# A nanobody against a WSC domain-containing protein

The surface this nanobody covers is part helix and part loop. The target, a WSC domain-containing protein from the fungal family Nectriaceae, presents acidic and hydrophobic side chains on its helices, while its loops offer aromatic rings and exposed backbone.

The target sequence: MKISFVPLAFVAALAGFGEARNCTPKLDHCGHFLLDIGKYYSTISDELTRATKATCFKKSQINDALFSCGPNGTIKFKKYCKNGCQVGAMGKHDYCWT

The starting nanobody: EVQLVESGGGLVQAGGSLRLSCAASGSISNVKYIGWYRQAPGKQRVVVASIASGRPIKYSNSVKGRFTISRDNAKNTVYLQMNSLKPEDTAVYYCWLLFRPGDEYWGQGTQVTVSS

Here is the predicted structure of the unmutated complex.
Amino acid sequence: MKISFVPLAFVAALAGFGEARNCTPKLDHCGHFLLDIGKYYSTISDELTRATKATCFKKSQINDALFSCGPNGTIKFKKYCKNGCQVGAMGKHDYCWT
Amino acid sequence: EVQLVESGGGLVQAGGSLRLSCAASGSISNVKYIGWYRQAPGKQRVVVASIASGRPIKYSNSVKGRFTISRDNAKNTVYLQMNSLKPEDTAVYYCWLLFRPGDEYWGQGTQVTVSS
Repeated sequence: MKISFVPLAFVAALAGFGEARNCTPKLDHCGHFLLDIGKYYSTISDELTRATKATCFKKSQINDALFSCGPNGTIKFKKYCKNGCQVGAMGKHDYCWT
Repeated sequence: EVQLVESGGGLVQAGGSLRLSCAASGSISNVKYIGWYRQAPGKQRVVVASIASGRPIKYSNSVKGRFTISRDNAKNTVYLQMNSLKPEDTAVYYCWLLFRPGDEYWGQGTQVTVSS
């Protein structure tokens, strides 16, 4: 059973980047950063729909939205970054360009 | 692990130009985020230019049109071309690379001093 999933195919080549991560609780994150670390697309879409009542979003709205991170990888919409969203240093909030 | 060494700083008169380099000890081909930060005396370190993979290059309003960030993956080097320098550009400049969450690197910084 474990051996059938260990073998050759999905193997080391995929494992390094195929693994999702949760966002860091209490930090703010750019949408594009969340998409880089994990499978956040549907989570972002659902939260933007909840917060803005819209049902469709441009790539830029997803990428340049700022979210607060909660427990277990949850997110809450804070705002759109009109001038783009910057990934911060390790342990620091992401933030909007001014 | 990767080490970053900035160079190209110095003293320059207002209106002059400098080109900063950030040489990495390893490949930068897979880096996700690149930044140039600066820290003026008594102030916090702030981003002035940034590359995020697959996204438009961004500049702070104070340097837009005067500074250009670039990269040369073959040389594992990041650059900041600084033109039309002003006294308010005086700071220590740091390069920053983020390959993935938790995998960030900073240079030691290079001093830029712009005299009036």

Nothing here is measured experimentally: the structures and the effects on binding are all computational predictions. Residues are numbered sequentially along each chain, without an antibody numbering scheme. Each variant is built on and compared with the incumbent, the best design so far.

## R55Y and E104K

The binder's Arg55, in CDR2, rests against target His32 and forms a salt bridge with Asp64. Its Glu104, in CDR3, touches target Met90 and hydrogen-bonds to that residue's backbone. What happens when R55Y removes one charge and E104K reverses the other?

Predicted affinity falls sharply, and no reliable pose emerges. Losing the salt bridge or the hydrogen-bond acceptor could be responsible, but the two effects cannot be separated.

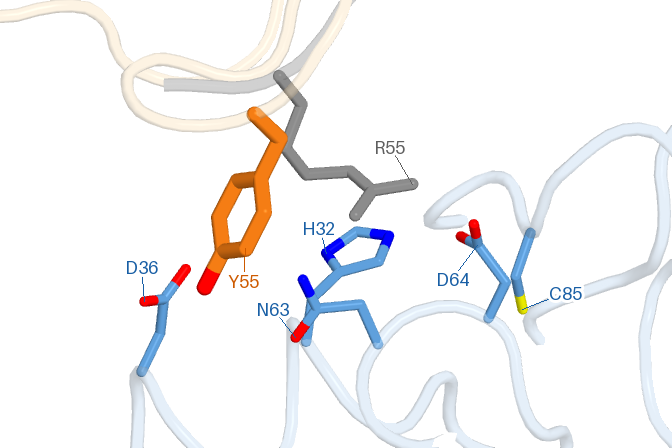
R55Y is shown with the old side chain in gray, the new one in orange, and target residues including His32, Asn63 and Asp64 in blue. In every panel, a dashed line is a polar contact in that particular model; a bond that most other predictions lack is treated as absent in the text.

## S50T

Ser50, in CDR2, hydrogen-bonds to target Gln86 and lies against Trp97. How does S50T fare, keeping the hydroxyl and adding a methyl?

It is predicted to be harmful. Threonine retains these contacts and adds packing on Gln86, while binder Lys32 gains a salt bridge to target Asp36. The contacts do not explain the loss, though a branched side chain may fit awkwardly.

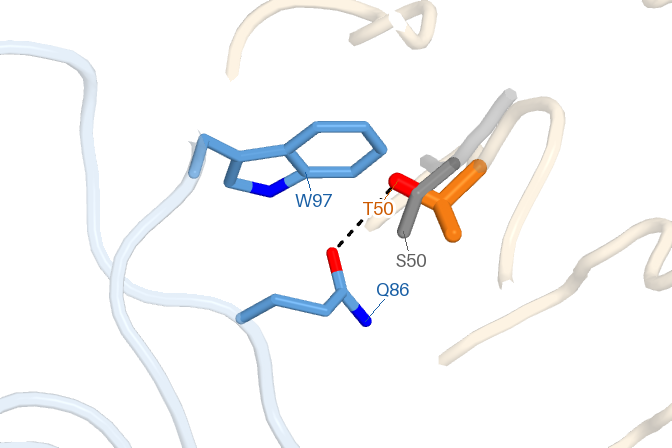
S50T beside target Gln86 and Trp97.

## S50K

What if S50K replaces the same serine, beside target Gln86 and Trp97, with a long, positively charged side chain?

The mutation is predicted to destabilize the complex severely, and the nanobody cannot be placed with confidence. Together with the threonine result, this suggests that the site has little spare room.

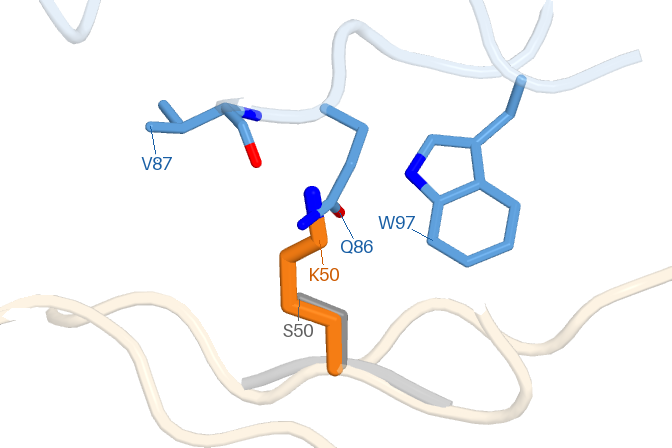
S50K laid onto the earlier design's pose, with target Gln86, Val87 and Trp97.

## E104D

Binder Glu104 contacts target Met90 through packing and a bond to its backbone. What does E104D do by shortening the acid by one carbon?

The modelled interface improves, and this variant becomes the incumbent. Aspartate keeps both interactions. Elsewhere, binder Lys32 forms a salt bridge with target Asp36, and binder Tyr33 and Val47 settle against target Asp36 and Gln86, respectively. The shorter side chain may let the nanobody sit closer.

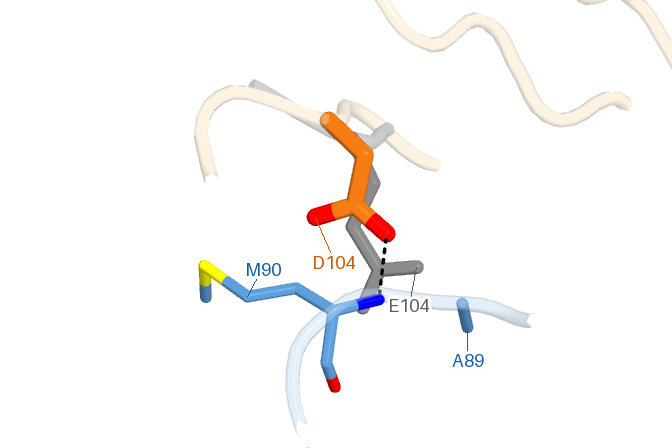
E104D next to target Ala89 and Met90.

## Y33F and Y59N

Tyr33, in CDR1, contacts target Phe17, His32, Phe33, Asp36 and Val87, with hydrogen bonds to His32 and Asp36. Tyr59, in CDR2, only grazes target Trp97. What follows when Y33F removes a hydroxyl and Y59N removes a ring?

The pair is predicted to diminish binding greatly, leaving no dependable pose. The lost hydrogen bonds may matter, or Tyr59 may support the nanobody's own structure; this variant cannot tell us which.

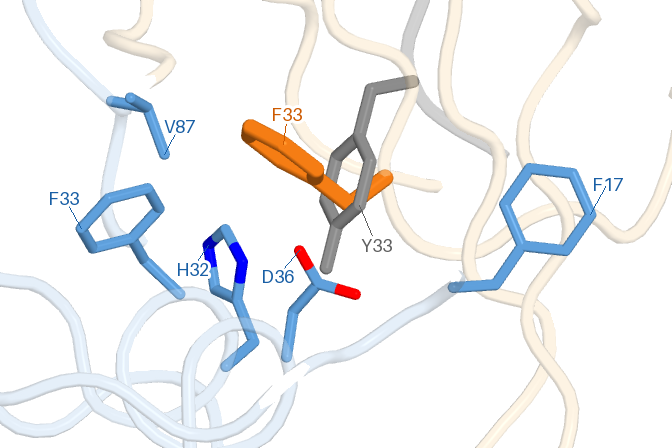
Y33F among target Phe17, His32, Phe33, Asp36 and Val87.

## Y33S and R55V

Binder Tyr33 still has that broad set of contacts, and Arg55 lies against target His32 and Asn63 while pairing with Asp64. How does the complex respond when Y33S and R55V shrink both?

Predicted affinity falls. Ser33 merely brushes target Gln86. Val55 keeps the packing but cannot form the salt bridge, and the backbone of binder Gly54 gains a hydrogen bond to target Asn63. Either the missing ring or the missing charge could account for the decline.

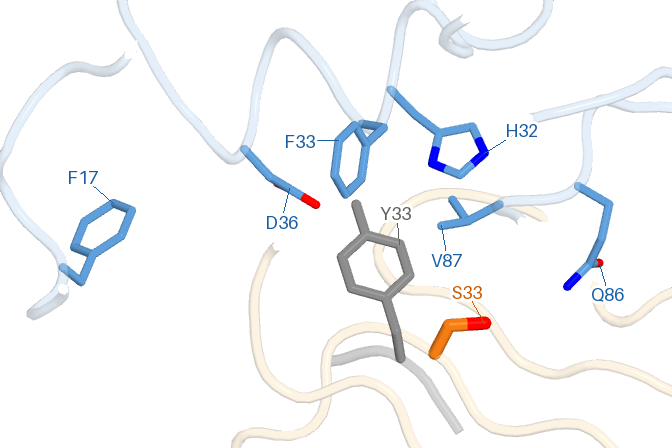
Y33S with target residues including His32, Asp36 and Gln86.

## A52Q

Ala52, in CDR2, makes only glancing contact with target His32. What comes of the longer, polar side chain of A52Q?

It is predicted to boost binding and joins E104D in the incumbent. Gln52 hydrogen-bonds to the backbone of target Cys85 and Val87, and both bonds to and packs against Gln86. Its amide, able to donate and accept hydrogen bonds, seems well matched to this loop. That apparently outweighs the lost packing of binder Tyr33 on target Asp36 and binder Val47 on target Gln86.

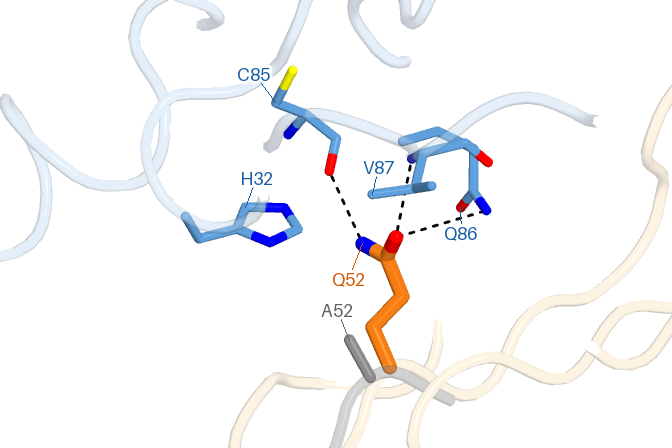
A52Q with target His32, Cys85, Gln86 and Val87.

## Q52V and G102K

Binder Gln52 now engages the target from Cys85 to Val87, while Gly102, in CDR3, scarcely reaches target Arg21 and Met90. Where does combining Q52V with G102K lead?

The modelled interface deteriorates. Val52 has only a faint contact with target His32, and Lys102 hydrogen-bonds to target Thr24. The pose shifts, with binder Lys32 and Arg55 gaining contacts as Tyr33 and Trp96 lose some. Losing glutamine's hydrogen bonds is a plausible cause, although neither mutation is tested alone.

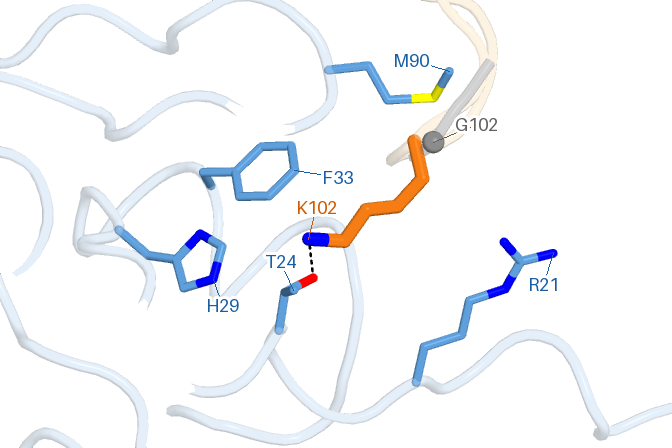
G102K with target residues including Arg21, Thr24 and Met90.

## S50N and D104T

Binder Ser50 bonds to target Gln86, and binder Asp104 to the backbone of target Met90. Can other polar residues do these jobs, as in S50N with D104T?

The combination is predicted to be very harmful, and no trustworthy pose results. Asparagine may crowd position 50, and threonine may be a poor substitute for a carboxylate, but their shares are unknown.

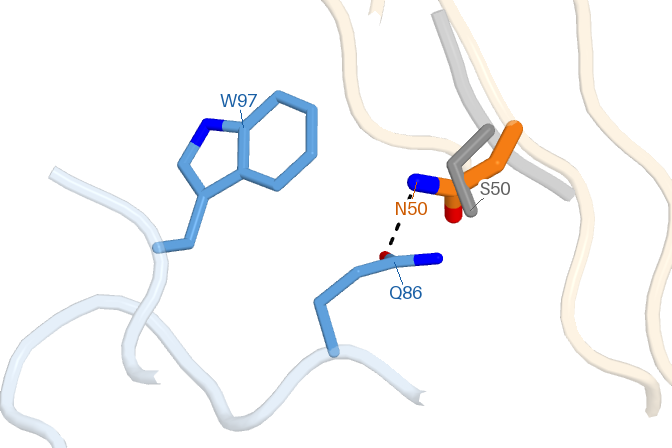
S50N near target Gln86 and Trp97.

## Y33V

In the incumbent, Tyr33 lies against target His32, Phe33 and Val87 and hydrogen-bonds to Asp36. What does Y33V do on its own?

It is predicted to be harmless, with no clear gain, so the incumbent stays. Val33 only skims target Gln86 and Val87. Binder Ser50 also loses its packing on target Trp97, and binder Asp104 its bond to target Met90. The contacts do not explain this tolerance, but the tyrosine appears dispensable in this design.

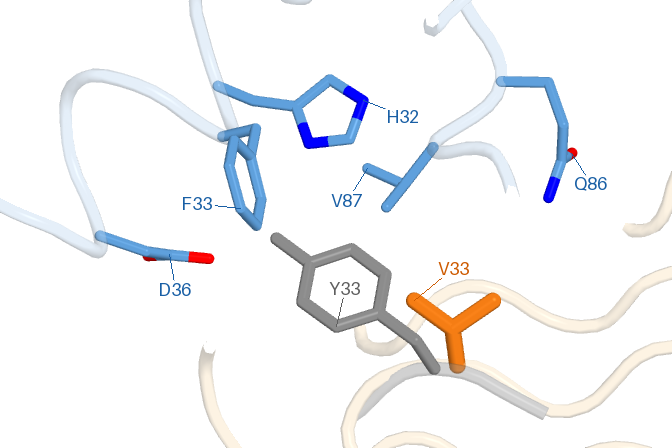
Y33V amid target His32, Phe33, Asp36, Gln86 and Val87.

## Y33V and P101M

Pro101, in CDR3, rests on target Arg21 and Ile37, and its backbone hydrogen-bonds to Arg21. What if P101M accompanies Y33V, which again takes the ring away from target His32 and Phe33?

The pair is predicted to stabilize the complex, and both mutations enter the incumbent. Met101 keeps proline's partners, and Val33 remains marginal. The nanobody shifts: its Lys32 bonds to target His32 and packs against Asp36, and its Arg55 pairs with target Asp64, while its Val47, Ser50 and Trp106 give up some packing.

Since Y33V alone changes little, P101M appears to supply the gain, at least alongside valine. Removing proline's backbone constraint may allow a better fit.

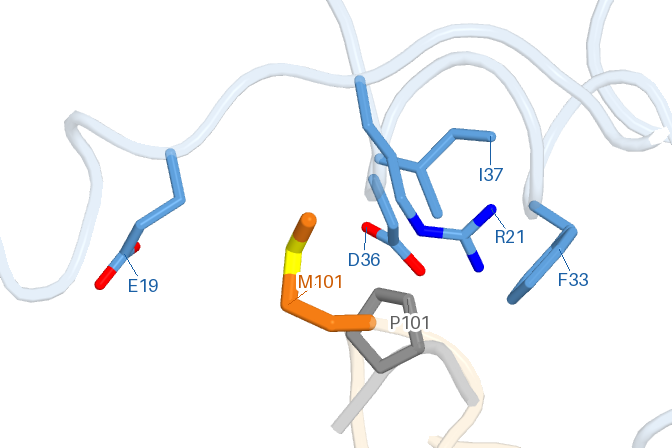
P101M with target residues including Arg21, Phe33 and Ile37.

## D104E

Binder Asp104 still touches target Met90 and bonds to its backbone. With the pose changed, what is the effect of restoring glutamate through D104E?

The reversal is predicted to diminish binding. Glutamate makes the same contacts, so these alone give no reason. Both directions of the swap favor aspartate, perhaps because a shorter side chain loses less freedom when held in place.

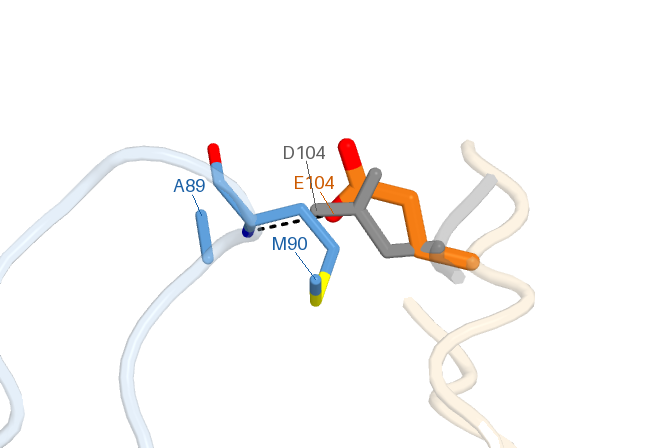
D104E beside target Ala89 and Met90.

## K58F

Lys58, in CDR2, lies against target Trp97 and hydrogen-bonds to the backbone of Asn83. How does an aromatic ring, introduced by K58F, suit this spot?

The modelled interface deteriorates badly, with no convincing pose. Lysine probably serves a double purpose, offering a hydrocarbon stem for packing and an amine for hydrogen bonding. Phenylalanine is bulkier and has no such polar tip.

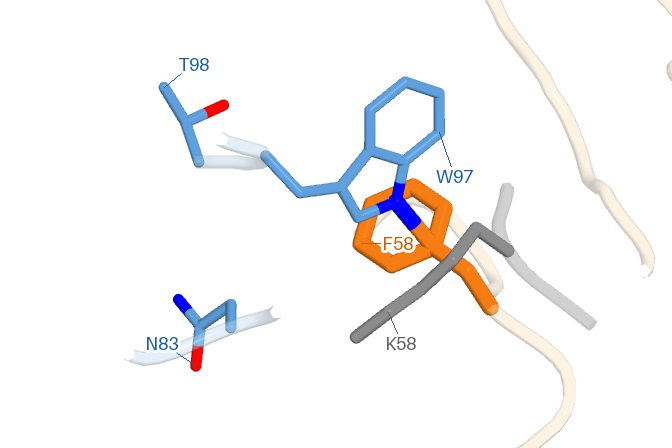
K58F with target Asn83, Trp97 and Thr98.

## Y59W

Binder Tyr59 has only a light contact with target Trp97. Does enlarging its ring through Y59W make a difference?

Predicted affinity falls steeply. Trp59 touches the target just as lightly, so the contacts offer no explanation. Both variants that replace Tyr59 fare very poorly, which would fit a role in shaping the nanobody around CDR2.

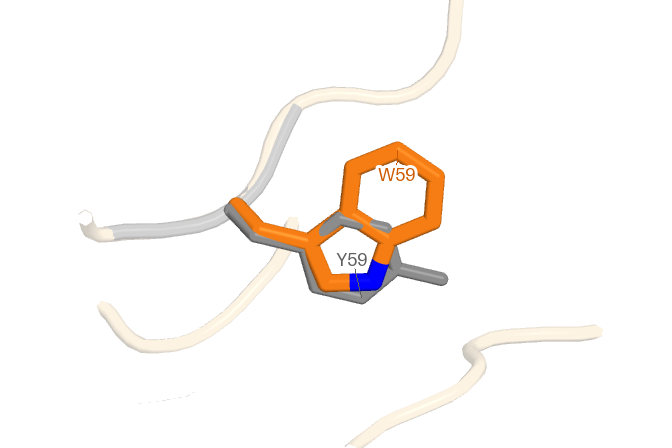
Y59W, with no target residue close enough to be drawn.

## L98Q

Leu98, in CDR3, makes a hydrophobic contact with target Val87. What happens when L98Q makes this position polar?

Predicted affinity is essentially unchanged, and leucine stays. Gln98 trades the packing for a hydrogen bond to the backbone of target Gly88. Binder Val47, Arg100 and Met101 gain contacts while Lys32 loses some, so the changes may roughly cancel.

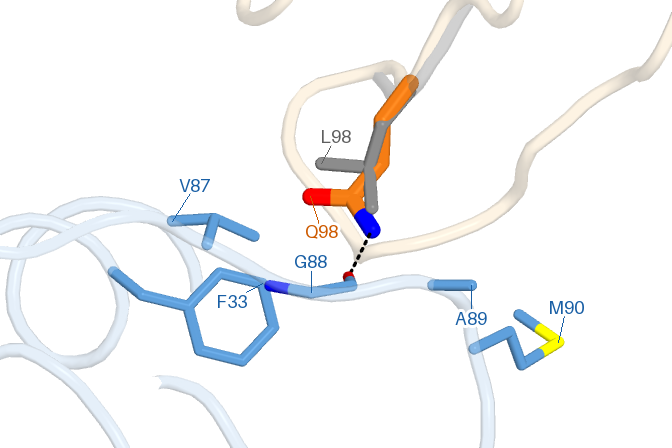
L98Q with target residues including Val87, Gly88 and Ala89.

## D103Y

Asp103, in CDR3, sits at the edge of contact with target Met90. What does D103Y bring by exchanging the acid for a ring?

It is predicted to destabilize the complex. Tyr103 finds no lasting partner on the target. Binder Leu98 gains packing on target Phe33 and Met90, but binder Met101 loses target Ile37, which suggests an unfavorable rearrangement of CDR3.

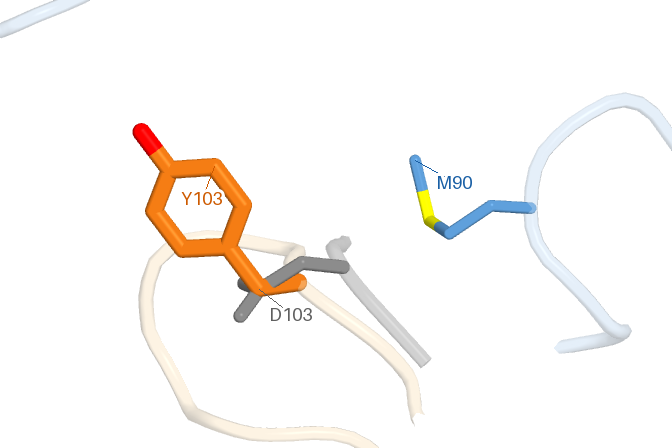
D103Y shown with target Met90.

## Y33V, A52Q, P101M and D104 together

The best design is the incumbent formed by adding Y33V and P101M to E104D and A52Q. Its modelled interface is confidently placed and greatly improved over the start.

Its sequence: EVQLVESGGGLVQAGGSLRLSCAASGSISNVKVIGWYRQAPGKQRVVVASIQSGRPIKYSNSVKGRFTISRDNAKNTVYLQMNSLKPEDTAVYYCWLLFRMGDDYWGQGTQVTVSS

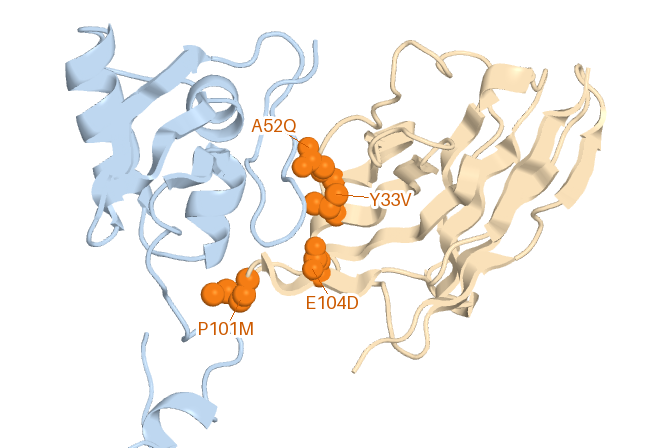
The whole final complex, with the target in pale blue, the binder in pale orange, and side chains that differ from the start as orange spheres.

What, then, does this target want from a binder? Along its loops, the predictions favor polar side chains of the right length: binder Gln52 for the backbone of target Cys85 and Val87, a small Ser50 for target Gln86, Lys58 for target Asn83 and Trp97, and the short acid Asp104 for target Met90. Binder Val47, Trp96 and Leu98 add packing, though position 98 also tolerates glutamine.

On the helices, the favored design sets binder Lys32 and Arg100 against target Asp36, and binder Arg55 against target Asp64, although none of these charges is tested alone. A flexible, hydrophobic Met101 on the binder covers target Arg21 and Ile37, and valine suffices at binder position 33.

The predictions argue against enlarging the binder's Ser50, lengthening Asp104, placing an aromatic ring at 58 or 103, or replacing Tyr59, however peripheral it looks. They also counsel against judging a residue by its contacts alone.